# Mutating a minibinder against MraZ

The target is the transcriptional regulator MraZ from Pseudodesulfovibrio, or possibly one domain of it.

Target sequence: MKFRGHAHRSLDDKGRLILPPSFKDLILENVPEGYIVLTVFNNQVIGITPTQWDHIESEIEKIKAPDPDVEETKLMLYACYTEVAVNKQGRIALPAQLRKTGGLESDVEVMGAGNHFQIRPAGSFEELMSRRRNIAPQMAEYNVDLKL

Starting binder, 93 residues: SLVEFAVQTLLNNIDPDDDADSQDIIERHFFYVARRNGFSLDELIEFVKDALKEVKKLMKKTKDKEEYQLQKALYKFSKKFLKKLLKKKKKSQ

The predicted pose of the binder on its target:
Amino acid sequence: MKFRGHAHRSLDDKGRLILPPSFKDLILENVPEGYIVLTVFNNQVIGITPTQWDHIESEIEKIKAPDPDVEETKLMLYACYTEVAVNKQGRIALPAQLRKTGGLESDVEVMGAGNHFQIRPAGSFEELMSRRRNIAPQMAEYNVDLKL
Amino acid sequence: SLVEFAVQTLLNNIDPDDDADSQDIIERHFFYVARRNGFSLDELIEFVKDALKEVKKLMKKTKDKEEYQLQKALYKFSKKFLKKLLKKKKKSQ
């Protein structure tokens, strides 16, 4: 299951947003109860399936003697763990604490990131596009060729 | 506790102005919790009974009108769900 694309969305007065239709369809077709996990990773609000959460939890619990940054990452993943319903219209409710942690106001960007999606502050997509990068040398170092 | 977390989750997700949506969200979450924790029907019934007790406790303490309306809706639809589960248990005996 892969989340692709992005959309601008507005939060209503109760902190609810409508997921992109393709994200809603992926979730409702593949997650029987239609509940997903929201949490915080790398200072971004992320949305994942319960199966993906189980994988993340399994992996994070393997870490022995983590440094302070890894401990903080683990803490944030657990402390911000939130279960949200995706209704038939694709609406999710973002709890106020999660919105504050993610710096989310009335306008947000919902971005597919492969096995998860991100809910980021408005303008985040434009900021990413504005950065000048030549990634070809780095891709070659990982033995990756996109044929572009 | 698991009961307290589930009640909090539901209060964050339901809309007291949309009964059909709220009922659906509540029922789906109880099944989600049951699946994730391997509950039998009897364990799910007890979990819903415990959730009703927790919501009633919150309703006695709550001063905020909007929070109370959410709790009232949660109680109403969780009680309806409990009745459905008890009926299902009777049919399976």
């Amino acid at each position: 299951m892969k989340f692709r694309g992005h959309a601008h969305r507005s939060l209503d007065d109760k902190g609810r947003l409508i997921l992109p239709p393709s994200f809603k369809d992926l979730i409702l077709e593949n997650v029987p109860e239609g509940y997903i996990v929201l949490t915080v990773f790398n200072n971004q609000v992320i949305g994942i399936t319960p199966t993906q959460w189980d994988h993340i939890e399994s992996e994070i619990e393997k870490i022995k003697a983590p440094d302070p940054d890894v401990e903080e990452t683990k803490l944030m993943l657990y402390a911000c763990y939130t279960e949200v319903a995706v209704n038939k219209q694709g609406r999710i409710a973002l709890p106020a604490q999660l919105r504050k942690t993610g710096g989310l106001e009335s306008d947000v960007e919902v971005m597919g990131a492969g096995n998860h999606f991100q809910i980021r502050p408005a303008g985040s997509f434009e900021e990413l596009m504005s950065r000048r990068r030549n990634i070809a040398p780095q891709m070659a170092e990982y033995n990756v060729d996109l044929k572009l | 506790s698991l009961v307290e977390f589930a009640v909090q989750t539901l209060l964050n997700n339901i809309d007291p102005d949309d009964d059909a949506d709220s009922q659906d969200i509540i029922e789906r979450h109880f099944f989600y919790v049951a699946r994730r924790n391997g509950f039998s029907l009897d364990e799910l019934i007890e979990f819903v009974k415990d959730a009703l007790k927790e919501v009633k406790k919150l309703m006695k303490k709550t001063k905020d009108k909007e929070e109370y309306q959410l709790q009232k809706a949660l109680y109403k639809f969780s009680k309806k769900f409990l009745k459905k589960l008890l009926k299902k248990k009777k049919k399976s005996q």

Every structure here is computed, and every verdict on binding is a prediction from a modelled interface rather than a measurement.

Round 1. What happens when the binder changes F to L at position 5 and R to K at position 36? Prediction: this is expected to be a much weaker binder than the start, which remains the running best. Originally, F5 in helix 1 rests against target Y81 and E83, while R36 in helix 2 forms a salt bridge with target D54. The variant has no reliable pose. Leucine keeps the hydrophobicity and lysine the charge, so shape may matter at one or both positions.

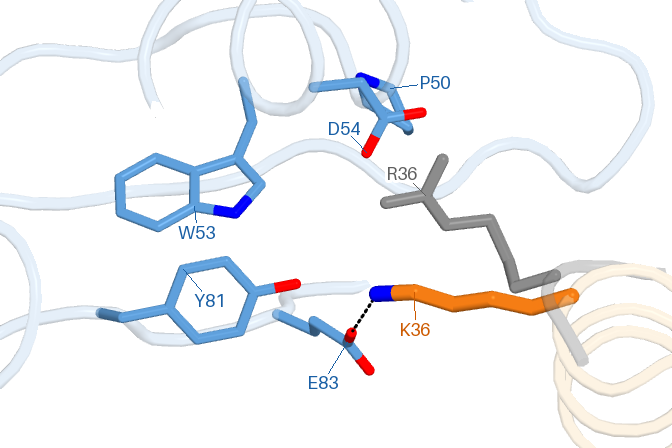
R to K at binder position 36, with the old side chain gray, the new one orange, and target P50, W53, D54, Y81 and E83 blue. Each close-up shows one of several predicted models, with close polar atoms joined by dashes; some don't hold up in repeat predictions, and the text doesn't count them.

Round 2. How about I to V at position 25 with R to E at position 36? Prediction: a far weaker binder is expected, and the start stays. I25 in helix 2 contacts target A85 and makes a backbone hydrogen bond to target Y35. The variant cannot be placed with confidence. Glutamate could repel target D54, and valine may cover A85 less well, but their effects cannot be separated.

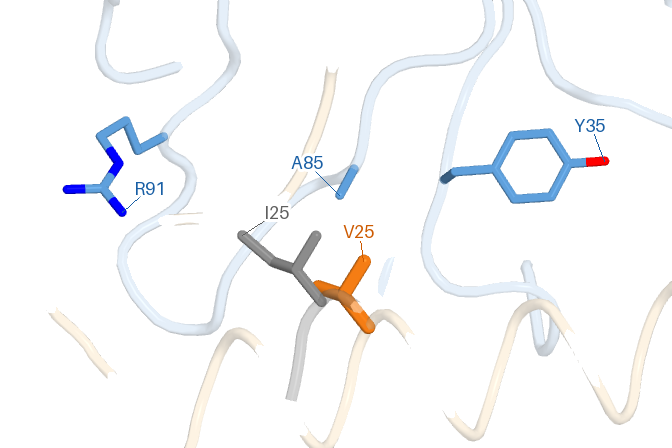
I to V at binder position 25, with target Y35, A85 and R91.

Round 3. What does Y to F at position 32 do? Prediction: the variant is expected to be a stronger binder, and it becomes the running best. Either ring, projecting from helix 2, nestles among target E33, Y35, P50 and E83, so the contacts alone don't explain the gain. Only a hydroxyl is removed, which suggests that this partly enclosed spot prefers a ring with no polar group to satisfy.

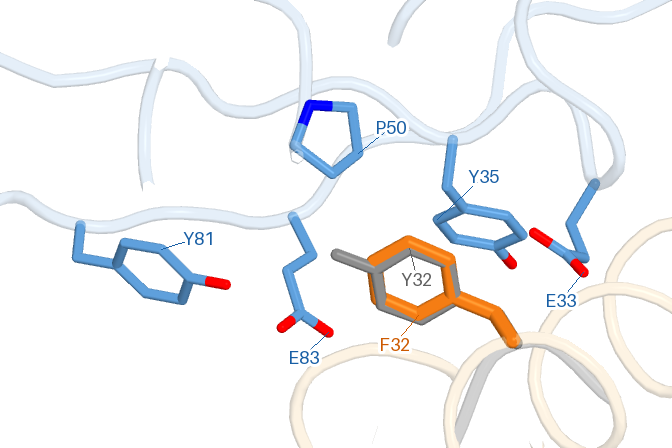
Y to F at binder position 32, with target E33, Y35, P50, Y81 and E83.

Round 4. What follows from F to N at position 5 and R to D at position 36? Prediction: a much weaker binder is expected, so both mutations are dropped. In the running best, F5 lies against target Y81 and E83, and R36 meets target P50 while pairing with D54. No dependable pose emerges for the variant. Losing the aromatic surface or placing an acid near D54 could each be responsible.

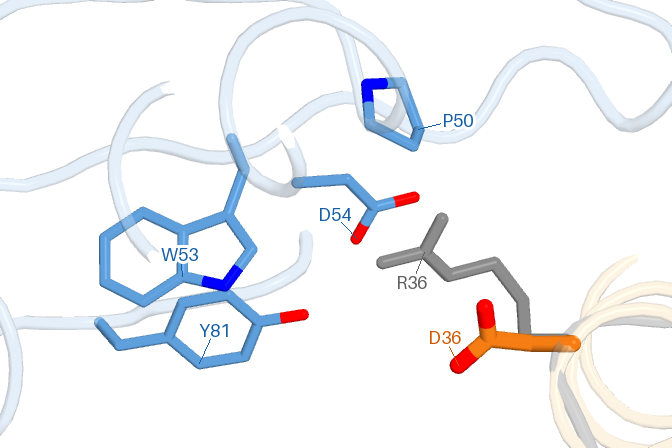
R to D at binder position 36, laid onto the earlier design's pose, with target P50, W53, D54 and Y81.

Round 5. And P to A at position 16 with H to G at position 29? Prediction: this is expected to be a stronger binder, and both mutations join F32 in the running best. Loop residue P16 grazes target K14, whereas alanine has no lasting contact. H29 in helix 2 leans on target Y35 and hydrogen bonds to E83, whereas glycine only brushes Y35. Binder R28 also loses a hydrogen bond to the backbone of target G34. These losses don't explain the gain. Perhaps glycine relieves crowding, or the loop settles better without proline.

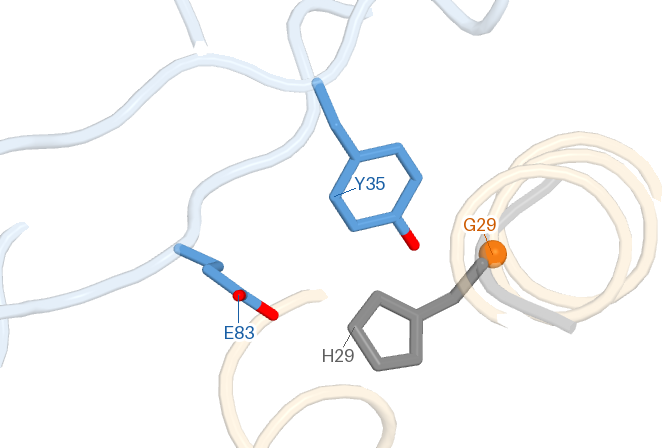
H to G at binder position 29, with target Y35 and E83.

Round 6. What comes of Q to R at position 23 and K to A at position 87? Prediction: binding is expected to be about the same, and the running best stays. These positions, in helices 2 and 4, make no consistent contact with the target before or after, so their charges probably matter little to it.

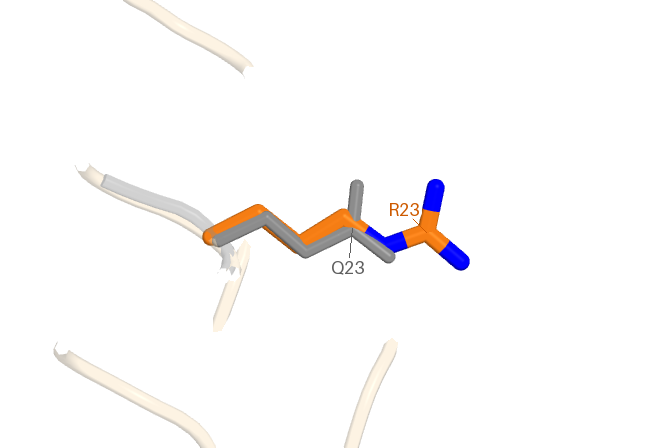
Q to R at binder position 23, with no target residue close enough to draw.

Round 7. How does the binder fare with E to Q at position 67 and A to V at position 73? Prediction: it is expected to be neither stronger nor weaker, and neither mutation is kept. Both sit in helix 4, where old and new side chains alike lack a steady partner on the target.

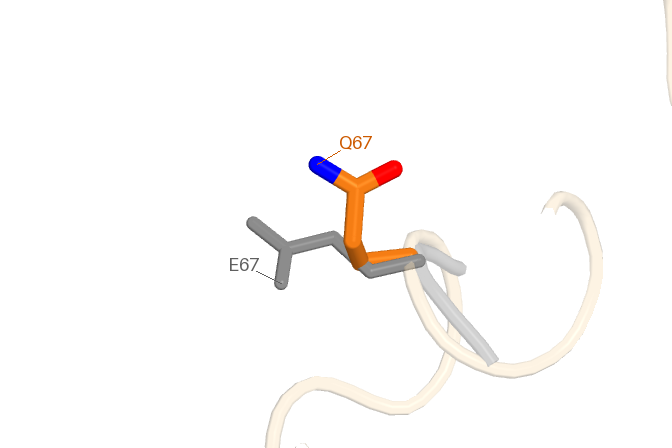
E to Q at binder position 67, with no target residue within drawing range.

Round 8. What about N to P at position 12? Prediction: a weaker binder is expected, and the mutation is discarded. Both residues only skim target A93, but binder F5 now loses its packing against target E83. Proline has no backbone hydrogen to donate within a helix, so it may distort helix 1, which also carries F5.

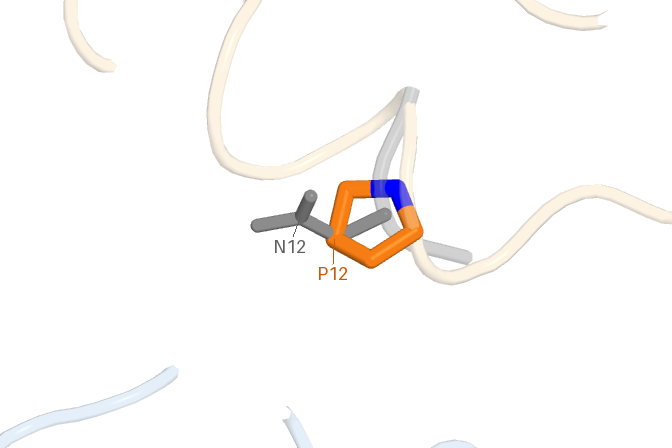
N to P at binder position 12, with no target residue near enough to show.

Round 9. Where do F to Y at position 30 and F to K at position 31 lead? Prediction: the result is expected to be a comparable binder, leaving the running best in place. In helix 2, neither ring at position 30 steadily engages the target. At position 31, lysine lies against target E33 as phenylalanine does, so a ring seems dispensable there.

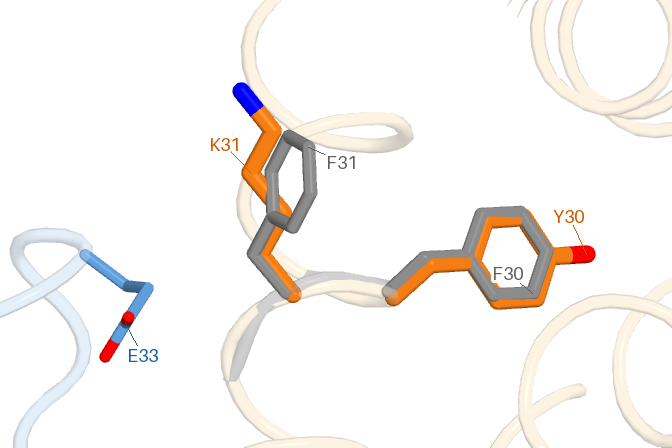
F to K at binder position 31 and F to Y at position 30, with target E33.

Round 10. What is the effect of F to W at position 31 and R to L at position 35? Prediction: this pair is expected to make a weaker binder and is set aside. F31 rests on target E33, while R35, a turn along helix 2, contacts target P32 and E33 and forms a salt bridge with the latter. Both replacements merely graze E33, and binder D15 loses its salt bridge to target R91. Removing the positive charge beside E33 is a plausible cause, though tryptophan may contribute.

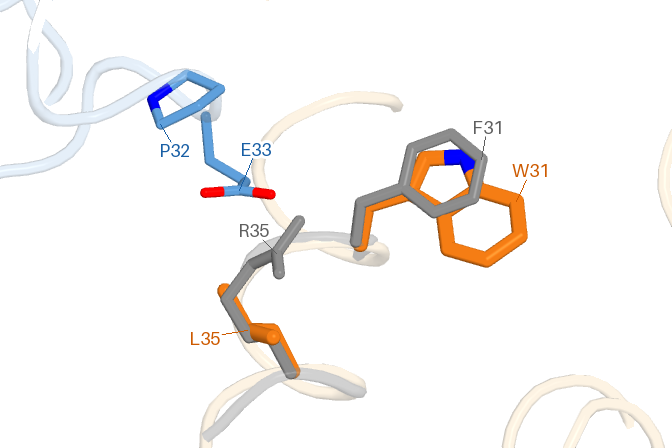
R to L at binder position 35 and F to W at position 31, with target P32 and E33.

Round 11. What does F to K at position 31 do alone? Prediction: little change in binding is expected, and F31 stays. Phenylalanine sits against target E33, while lysine here hardly reaches it. Evidently an opposite charge nearby doesn't guarantee a salt bridge.

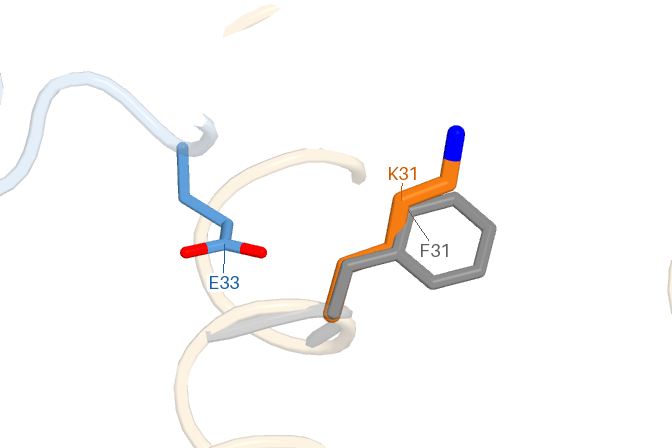
F to K at binder position 31, with target E33.

Round 12. And F to K at position 31 together with E to D at position 66? Prediction: this is expected to be an equivalent binder, and neither mutation carries forward. Lysine again has only a glancing contact with target E33 in place of phenylalanine's packing. Neither acid at position 66, in helix 4, holds a contact with the target.

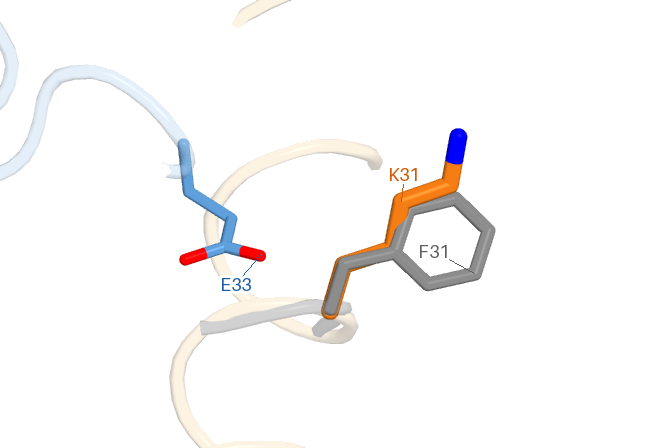
F to K at binder position 31, shown beside target E33.

Round 13. How do L to I at position 52 and F to Y at position 77 play out? Prediction: similar binding is expected, so the running best stands. These positions, in helices 3 and 4, have no stable target contact in either version. Binder D15 loses its salt bridge to target R91, which suggests that this loss alone doesn't explain round 10.

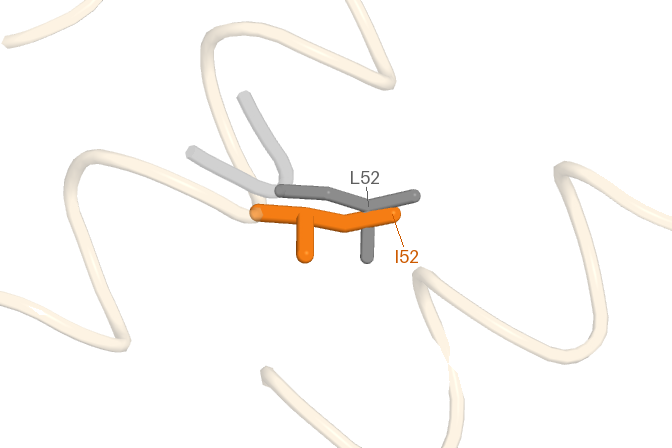
L to I at binder position 52, with no target residue close enough to draw.

Round 14. What happens with T to Y at position 9 and F to R at position 32? Prediction: the variant is expected to be a far weaker binder and is dropped. T9 in helix 1 touches target E83, and F32 fits among target E33, Y35, P50 and E83. The new pose is too uncertain to read. Tyrosine may be too bulky, or arginine a poor substitute for a nonpolar ring despite the acids nearby.

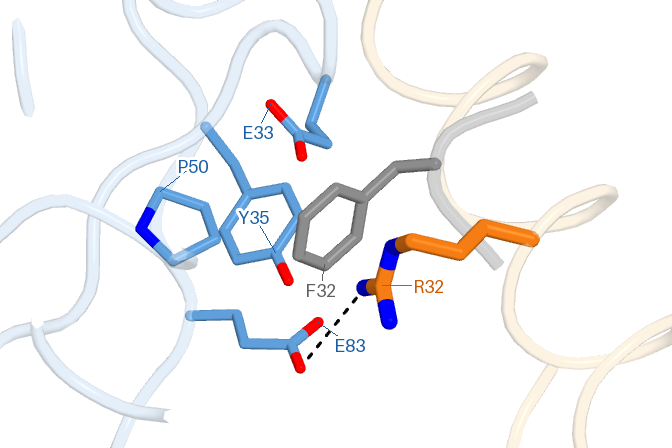
F to R at binder position 32, with target E33, Y35, P50 and E83.

Round 15. What about K to A at position 87 by itself? Prediction: binding is expected to be essentially unchanged, and K87 remains. As in round 6, neither side chain at this helix 4 position has a regular partner on the target.

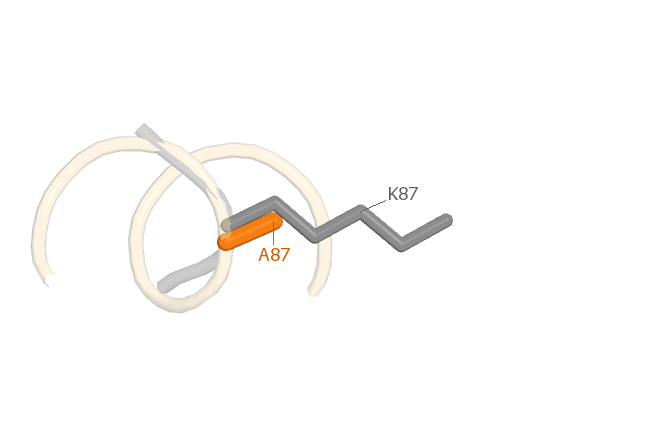
K to A at binder position 87, with no target residue near enough to show.

Round 16. What results from G to F at position 29 and F to N at position 31? Prediction: a much weaker binder is expected, and the running best holds. F29 presses against target Y35, which glycine only brushes, but N31 scarcely meets target E33, where F31 rests. Binder F5 also loses its packing on target E83. Since position 31 tolerates lysine, bulk at position 29 is the likelier cause, perhaps by shifting the binder, though it isn't tested alone.

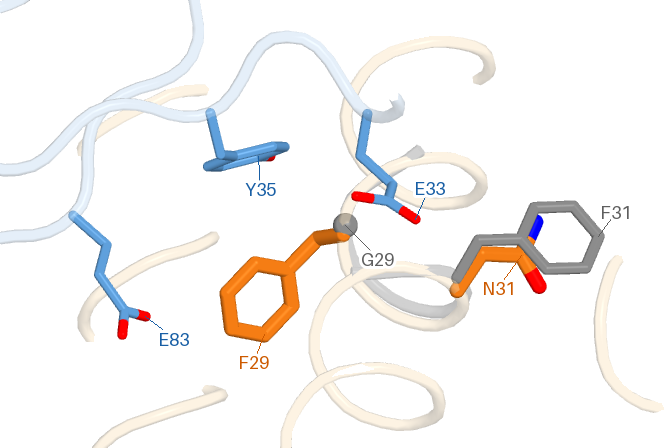
G to F at binder position 29 and F to N at position 31, with target E33, Y35 and E83.

The overall best is the round 5 design, carrying P to A at position 16, H to G at position 29 and Y to F at position 32. It is expected to be a stronger binder than the start, and its interface is modelled with confidence.

Final sequence: SLVEFAVQTLLNNIDADDDADSQDIIERGFFFVARRNGFSLDELIEFVKDALKEVKKLMKKTKDKEEYQLQKALYKFSKKFLKKLLKKKKKSQ

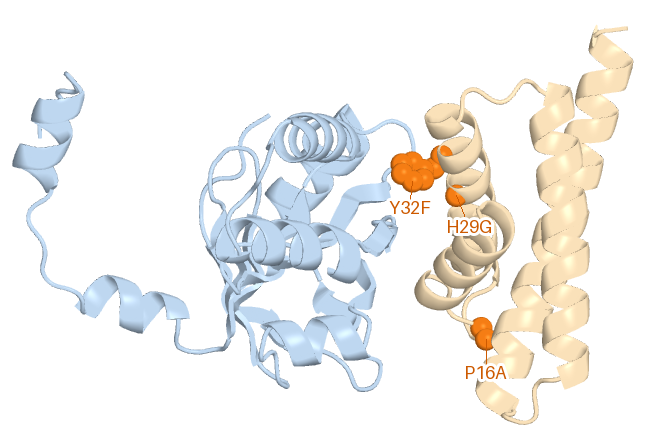
The final complex, with the target pale blue, the binder pale orange and the side chains that differ from the start as orange spheres.

What does MraZ want from a binder? The predictions favor phenylalanine at binder position 32, among target E33, Y35, P50 and E83, the only gain traced to a single mutation. They also favor keeping arginines at positions 35 and 36, opposite target E33 and D54, an aromatic ring at position 5 by target Y81, a compact side chain at position 9 and minimal bulk at position 29. Those preferences all rest on paired mutations.

Polar contacts complete the modelled interface. Binder N13 hydrogen bonds to the backbone of target E83 and A85, and binder R28 to that of target E33 and V86. Binder acids D15, D17 and D21 meet the target's basic patch of K14, R16 and R91. None of these binder positions is varied, so their value is inferred from the structure. Binder I25 adds a nonpolar contact with target A85.

The predictions disfavor proline at binder position 12, along with combinations that put an acid at position 36, remove the charge at 35, add one at 32 or place a large ring at 29. Lysine at position 31 and the mutations tried in helices 3 and 4 make little predicted difference.